Designing a minibinder against a nonstructural protein

The target is a nonstructural protein, and the sequence used here may be a single domain of it.

Target sequence: MKLYALHDRKACAFSSFHVERSDAQASRGFADAVRAKDSVFSKYPEDFELVSLCDVHAEYDDLPTHMAVGAMEFRVVLSASQVVSLDAAASGQLSLLKEA

Starting binder, 86 residues: GLRPAVTAFDKNGKHYEEEFEIDDDLSEEELQVRFQLAAIKVIAHQLLRDGYPVNFDAEFKRRNDDGSMEFEFYPDGITATVSPLN

Computed backbone of the complex, before any changes:
């Protein structure tokens, strides 16, 4: 599991902190938010990205057992620009290529 | 490098402090990102330790004249200040 967040590059700020099992699950939720009607993320796609911040693991040394965070990383998982670009390409290319 | 510090307070006034290390040639934008990540680490760790789900938002409140930055975290009402200690 990892801690994910939304990074607003223009505001230099992070929000929407959540734990997901994988990049694929986090990316699905972020892409849905970008695709939502009237999404600010699709209006300014250069500004927003999904990032992985650190690992999340079980800590057994203390009682009760709890989850803890590892060292901070900061890894871009998926940008809103990538979602918009993939969706635009899929609209054109899917009509040509068909889901093959 | 520089050794700034995070100071965080939960809604009950419980205090958390952690120093961290950064390179001293970072741009102002890079410093802001690093300060926020340091605050996020402290707060995420505390929420996880207390058994809370990690599903929260953050608000950057202000950058102070001394270079410190203030953040507020929802819904728990945690506040954090990241200070550029030398």
């Amino acid at each position: 599991m990892k801690l994910y967040a939304l990074h607003d590059r223009k505001a230099c700020a992070f929000s929407s902190f959540h734990v997901e099992r994988s990049d694929a699950q986090a990316s699905r939720g972020f892409a849905d938010a970008v695709r939502a009607k009237d999404s600010v993320f699709s209006k300014y796609p250069e500004d927003f990205e999904l990032v992985s911040l650190c690992d999340v693991h079980a800590e057994y040394d203390d009682l009760p057992t709890h989850m803890a965070v590892g060292a901070m990383e900061f890894r871009v998982v998926l940008s809103a620009s990538q979602v918009v670009s993939l969706d635009a390409a899929a609209s054109g290319q899917l009509s040509l290529l068909k889901e093959a | 490098g520089l050794r700034p510090a995070v100071t965080a307070f939960d809604k009950n006034g419980k205090h958390y402090e952690e120093e961290f290390e950064i390179d001293d040639d970072l741009s102002e934008e890079e410093l802001q990102v690093r300060f926020q990540l340091a605050a996020i680490k402290v707060i995420a760790h505390q929420l996880l330790r207390d058994g809370y789900p990690v599903n929260f938002d953050a608000e950057f409140k202000r950058r102070n004249d001394d270079g410190s930055m203030e953040f507020e975290f929802y819904p728990d009402g945690i506040t954090a200040t990241v200070s550029p200690l030398n």

The site is a largely nonpolar surface that includes the target's F14, F17, V19, L53, V56, V69 and M72. The starting binder lays its first helix across this surface and pairs its third strand with the target's backbone at F17. All structures and binding outcomes here are computed predictions, not measurements. Each variant is made from, and compared with, the incumbent, meaning the best design so far.

1. In the binder's helix, I40 rests against the target's F17. Does I to Q at position 40 make this a weaker binder? Result: Yes, it is predicted to be far weaker, and the starting design stays. The variant cannot be placed on the target with any confidence, so there are no new contacts to read. Glutamine's long, polar side chain is probably a poor fit beside the aromatic ring.

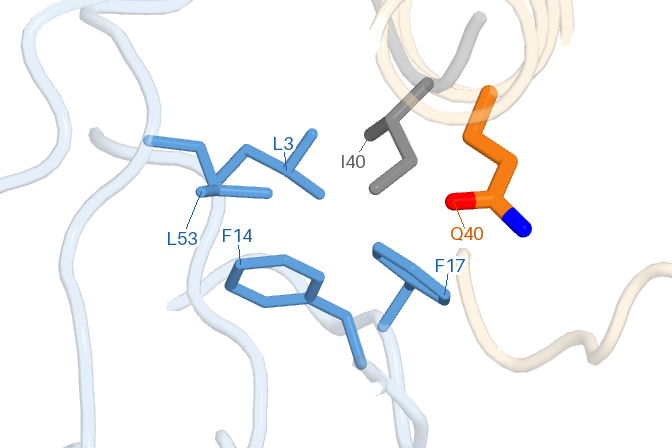
I to Q at position 40 near the target's L3, F14, F17 and L53, with the old side chain gray, the new one orange and target residues blue. Here and below, any dashes link polar atoms that lie close in one sampled model; a bond that most other predictions lack is treated as absent in the text.

2. The binder's A58, on the third strand, also touches the target's F17. Which tag fits A to I at position 58: better, worse or tie? Result: A predicted tie, so the mutation is dropped. Isoleucine still meets F17, and the binder's V54 reaches the target's L3. However, binder F56 loses its backbone hydrogen bond with F17, and binder L37 leaves the target's L53. The gains and losses may cancel.

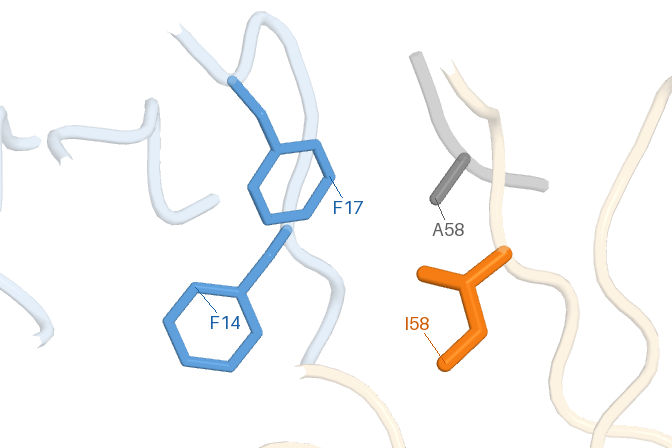
A to I at position 58, shown with the target's F14 and F17.

3. Back at the binder's I40, which lies against the target's F17, would I to T at position 40 give a stronger or a weaker candidate? Result: Far stronger in the prediction, and it becomes the incumbent. Threonine keeps the F17 contact while the binder shifts. Binder V33 and R34 gain the target's M72 and binder L37 gains F17, while binder E29 and Q36 lose their hold on the target's C12 and F14, respectively. Unlike glutamine, threonine is short and keeps isoleucine's branching, which may let the helix settle more snugly.

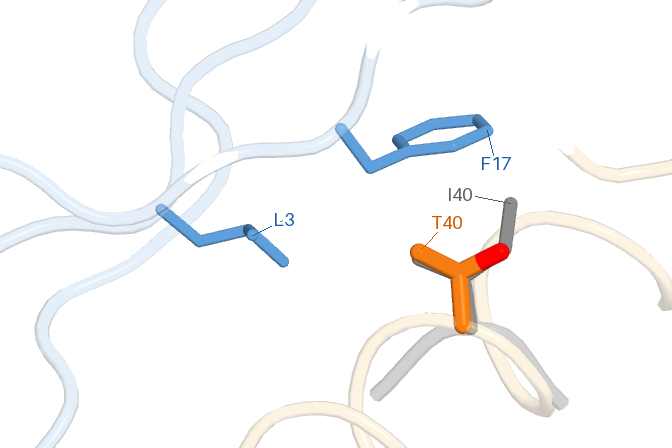
I to T at position 40, with the old binder laid onto the new pose and the target's L3 and F17 drawn.

4. The binder's T81, on the fifth strand, has no lasting contact with the target. Does T to V at position 81 tend to improve or spoil binding? Result: It is predicted to improve it, and the mutation is carried forward. Valine makes no lasting contact either, and binder V33 loses the target's M72, so the contacts do not explain the gain. Valine suits strands and might steady the binder's fold.

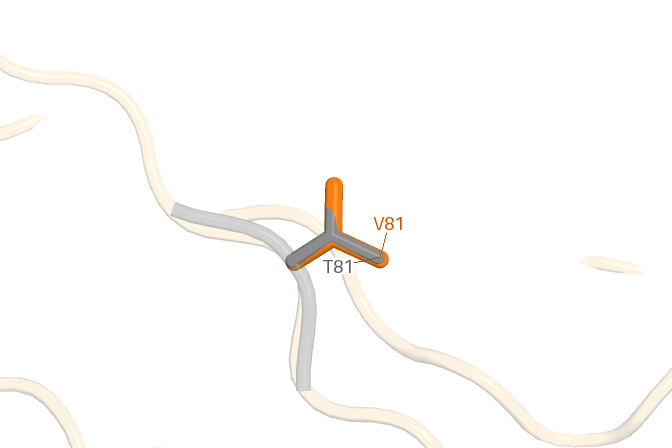
T to V at position 81, with no target residue close enough to be drawn.

5. The binder's Q36, in the helix, now only grazes the target's F14 and F17. Would Q to E at position 36 strengthen the grip? Result: No, the modelled grip is much weaker, and the incumbent stands. Glutamate brushes only F14, and the binder moves. Its L37 gains the target's F74, but its F20 and R34 lose the target's G70 and M72. A negative charge may be costly beside these aromatic rings, where the neutral amide is tolerated.

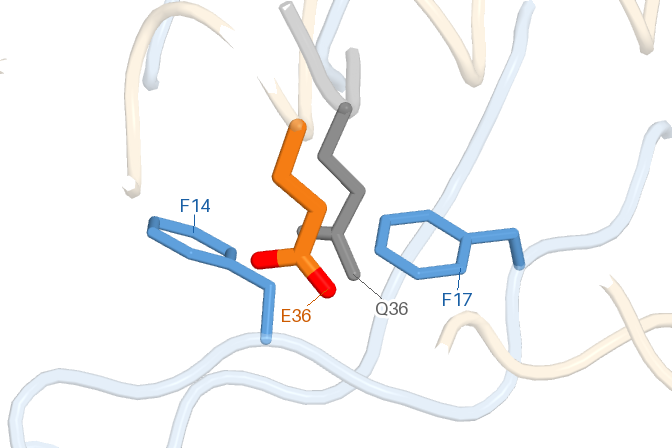
Q to E at position 36, shown with the target's F14 and F17.

6. The binder's Y16, on the second strand, has no regular target contact, while its V33, in the helix, touches the target's F14. Do Y to L at position 16 and V to I at position 33 together reduce binding? Result: No, predicted binding holds about level, and neither is kept. L16 remains off the interface. I33 spans the target's C12, F14 and M72, and binder I22 meets the target's G70. The pair alone cannot show whether one mutation offsets the other.

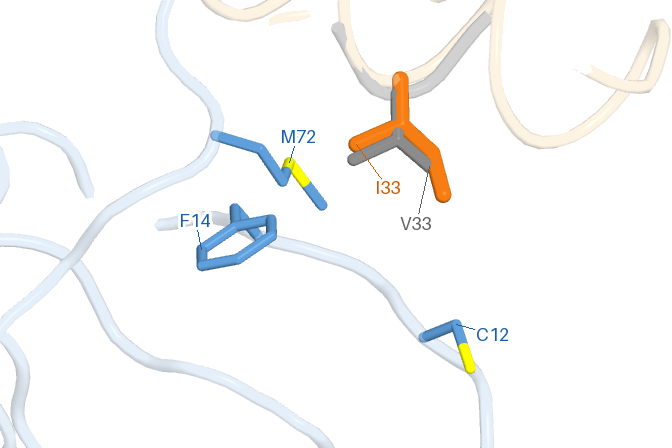
V to I at position 33, shown with the target's C12, F14 and M72.

7. With binder V33 again starting against the target's F14, does V to I at position 33 alone make a weaker binder? Result: No, computed binding is essentially unchanged, so valine stays. The same added contacts appear as in the previous variant, which suggests that the mutation at position 16 matters little. This nonpolar patch seems to accept either side chain without rewarding the larger one.

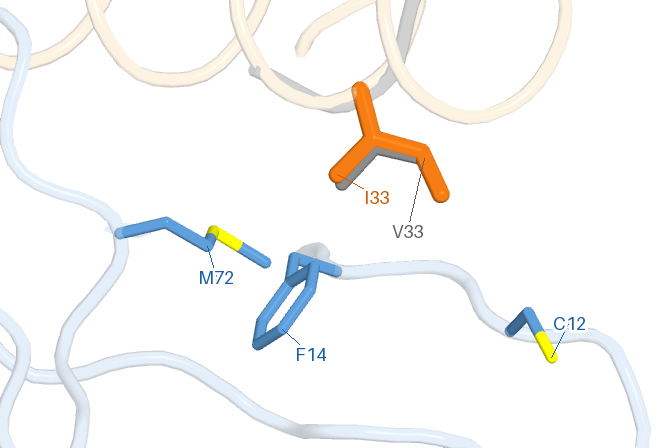
V to I at position 33 as a single mutation, with the target's C12, F14 and M72.

8. The binder's T7 and D10, on the first strand, have no consistent target contacts. Is T to I at position 7 with D to E at position 10 better, worse or a tie? Result: Better in the prediction, and both enter the incumbent. I7 just brushes the target's V69, while E10 stays off the interface. In the binder's helix, V33 regains the target's M72, V42 meets V69, and H45 hydrogen-bonds to the backbone of Y60. The benefit may come indirectly through helix seating, but neither mutation can be credited alone.

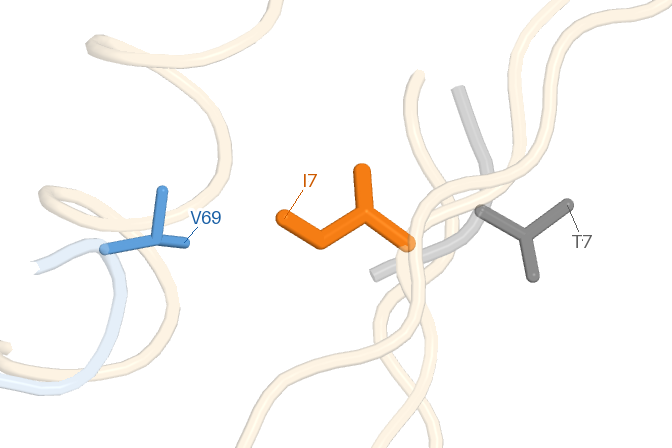
T to I at position 7, shown with the target's V69.

9. From the helix, binder L37 nestles among the target's F14, F17 and M72. Would L to V at position 37 be a stronger or a weaker candidate? Result: Weaker, the prediction suggests, so leucine stays. Valine keeps F14 and M72 but loses F17, and binder L48 loses the target's H57. The shorter side chain probably cannot span this hydrophobic patch.

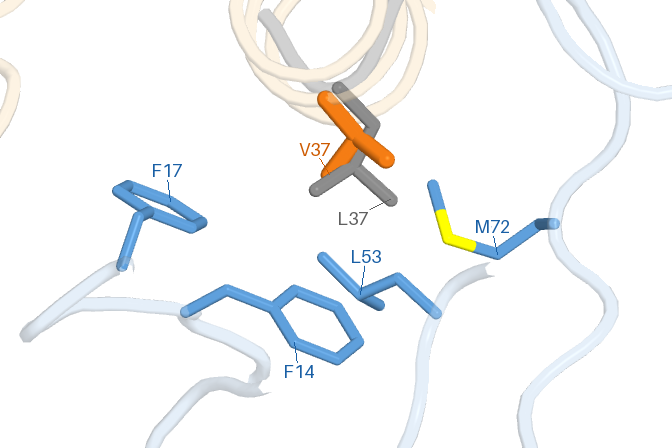
L to V at position 37, shown with the target's F14, F17, L53 and M72.

10. Binder Q36 skims the target's F14, and binder L48, farther along the helix, sits against the target's M1, V56, H57 and A58. Do Q to G at position 36 and L to I at position 48 tend to improve or spoil binding? Result: Together they are predicted to spoil it badly, and both are discarded. G36 has no lasting contact, and I48 trades H57 for V19. Binder H45 and V54 lose their hydrogen bonds to the backbones of the target's Y60 and V19. Glycine may loosen the helix, or isoleucine may fit awkwardly, but the effects cannot be separated.

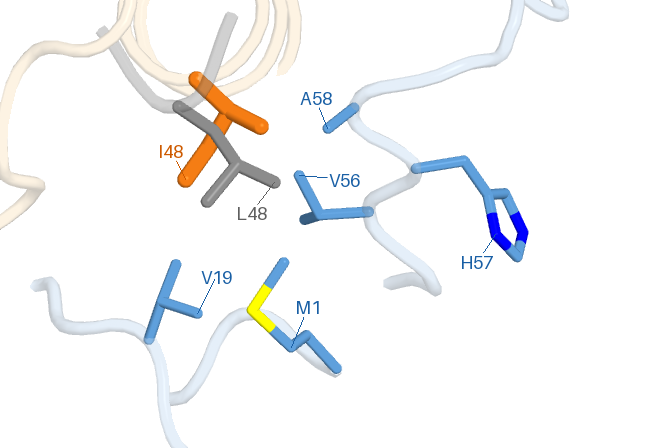
L to I at position 48, shown with the target's M1, V19, V56, H57 and A58.

11. The binder's A38, in the helix, lies against the target's V69. Would A to L at position 38 strengthen the grip? Result: No, it greatly weakens the predicted grip and is not kept. Leucine merely grazes the target's M67. Binder V42 loses the target's L63 and V69, and binder K41 loses its hydrogen bond to the backbone of A68, although binder L37 and K41 gain L53. The extra bulk probably pushes the target's loop away from the helix.

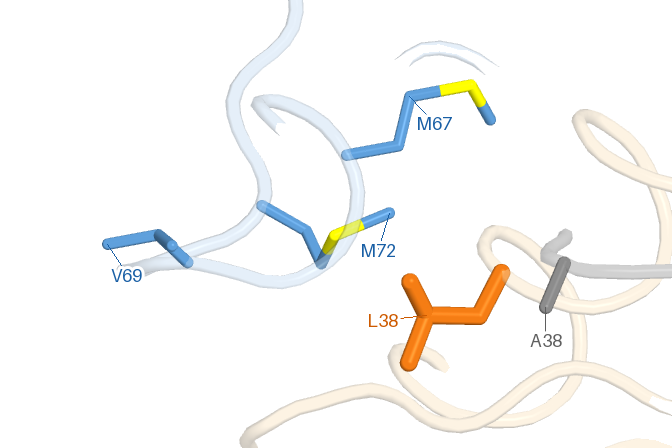
A to L at position 38, shown with the target's M67, V69 and M72.

12. Binder V54, in the loop before the third strand, touches the target's V19 and shares a backbone hydrogen bond with it. Does V to S at position 54 reduce binding? Result: Yes, it reduces predicted binding, so valine stays. Serine loses both interactions and only skims the target's F17. Despite some new contacts elsewhere, binder H45 also loses its bond to the target's Y60. Valine's nonpolar side chain likely holds the backbone in position for pairing.

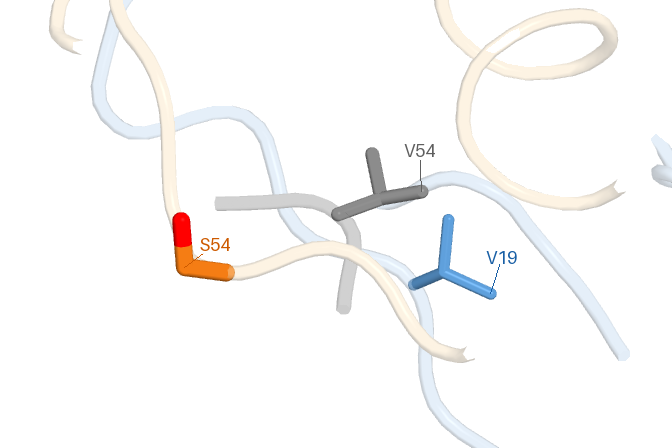
V to S at position 54, shown with the target's V19.

13. On the second strand, binder E18 leans against the target's L63. Does E to D at position 18 make a weaker binder? Result: Yes, far weaker as modelled, and it is rejected. Aspartate instead touches the target's T65 and hydrogen-bonds to its backbone, while binder E19 bonds to the backbone of H66. Binder F20 loses the target's G70, and binder K41 loses its backbone partners A68 and A71. The shorter side chain seems to favor a different loop arrangement, whose new bonds do not repay the losses.

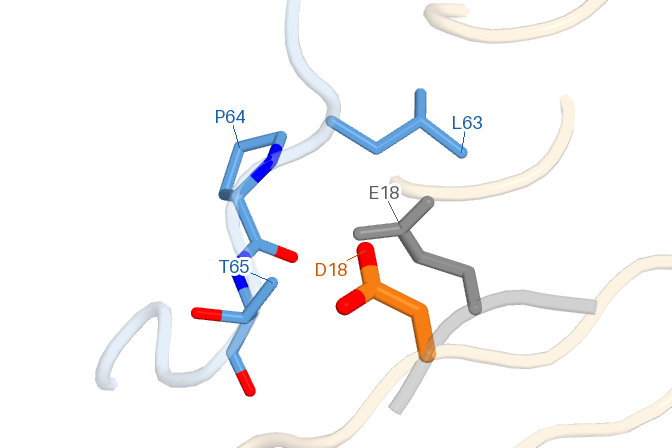
E to D at position 18, shown with the target's L63, P64 and T65.

14. Binder E21, on the same strand, lightly touches the target's G70. Which tag fits E to K at position 21: better, worse or tie? Result: Worse by prediction, so glutamate stays. Lysine grazes the target's V69 and G70, while binder V42 and H45 lose the target's L63 and M67. Reversing the charge may disturb the loop indirectly, but the contacts give no clear cause.

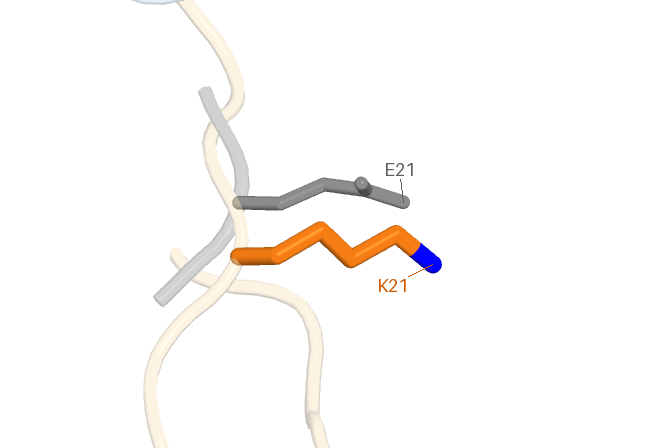
E to K at position 21, with no target residue close enough to be drawn.

15. Binder E21 brushes the target's G70, while binder R34, in the helix, hydrogen-bonds to that residue's backbone and lies along A71 and M72. Would E to N at position 21 with R to Y at position 34 be a stronger or a weaker candidate? Result: Much weaker, the modelling indicates, and neither is kept. N21 skims the target's A68. Y34 retains A71 and M72 but lacks the hydrogen bond, and binder F20 and A38 both lose the target's V69. Losing arginine's bond may release the loop, though position 21 could also contribute.

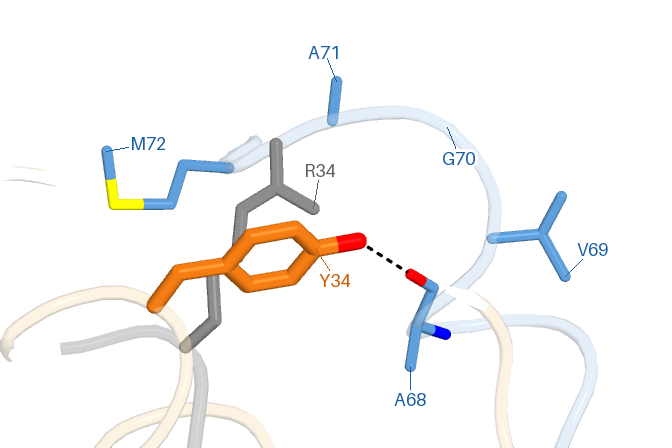
R to Y at position 34, shown with the target's A68, V69, G70, A71 and M72.

16. From the second strand, binder F20 presses against the target's P64, V69 and G70. Does F to M at position 20 tend to improve or spoil binding? Result: It is predicted to spoil it severely, so phenylalanine stays. Methionine makes no lasting contact. Binder E18 loses the target's L63, and binder K41 loses its bonds to the backbone of A68 and A71. The flat ring probably gives the loop a support that a flexible chain cannot.

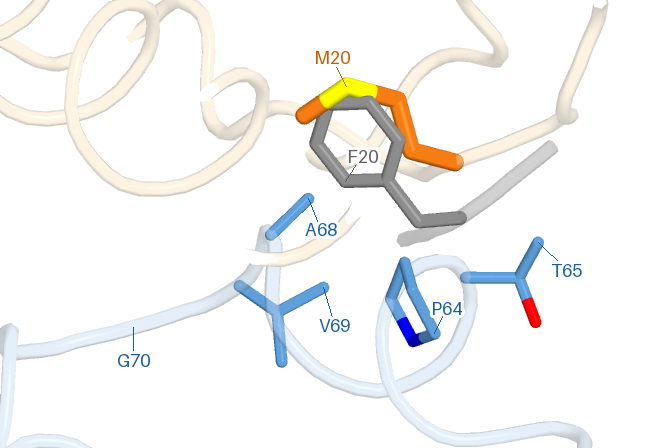
F to M at position 20, shown with the target's P64, T65, A68, V69 and G70.

17. Binder L48 sits among the target's M1, V56, H57 and A58. Would L to W at position 48 strengthen the grip? Result: No, it weakens the computed grip, and leucine stays. Tryptophan exchanges H57 for V19, as isoleucine does in variant 10. Leucine's shape may simply suit this spot better, although so small a contact change explains little.

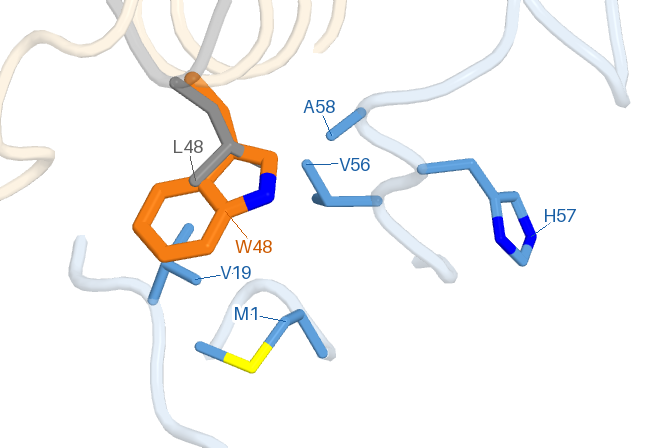
L to W at position 48, shown with the target's M1, V19, V56, H57 and A58.

The best design overall is variant 8, which carries T to I at position 7, D to E at position 10, I to T at position 40 and T to V at position 81. It is predicted to bind far better than the starting design, with a confidently modelled interface.

Final binder: GLRPAVIAFEKNGKHYEEEFEIDDDLSEEELQVRFQLAATKVIAHQLLRDGYPVNFDAEFKRRNDDGSMEFEFYPDGITAVVSPLN

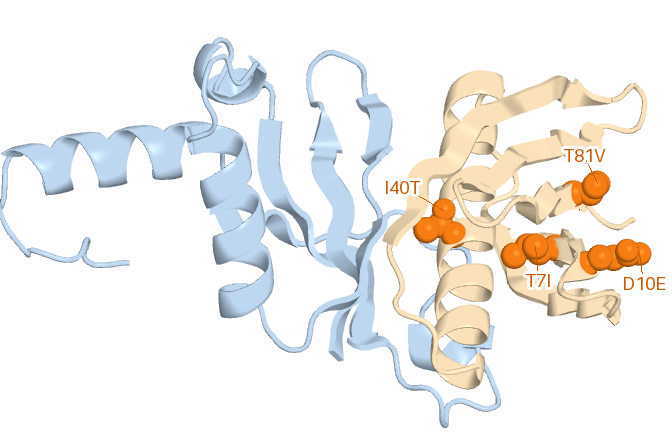
The whole final complex, with the target pale blue, the binder pale orange and side chains that differ from the start as orange spheres.

What does this target want from a binder? The predictions favor a closely fitted helix over the target's F14, F17 and M72, with compact threonine at binder position 40, leucine at 37, and valine or isoleucine at 33. Leucine at binder position 48 covers the target's M1 and V56. Alongside, binder V54, F56 and D57 hydrogen-bond to the target's backbone at V19, F17 and S16, and position 54 favors nonpolar valine over serine.

For the target's stretch from L63 to A71, the predictions favor an aromatic ring at binder position 20, glutamate at 18 and 21, and small alanine at 38. Binder R34, K41, H45 and R49 supply hydrogen bonds to the target's backbone, though none is tested alone.

The predictions argue against glutamine at binder position 40, negative charge at 36, extra bulk at 38 or 48, shorter side chains at 18 or 37, and lysine at 21. They also suggest that added contacts need not help, and that strand positions away from the target, such as 81, are worth exploring.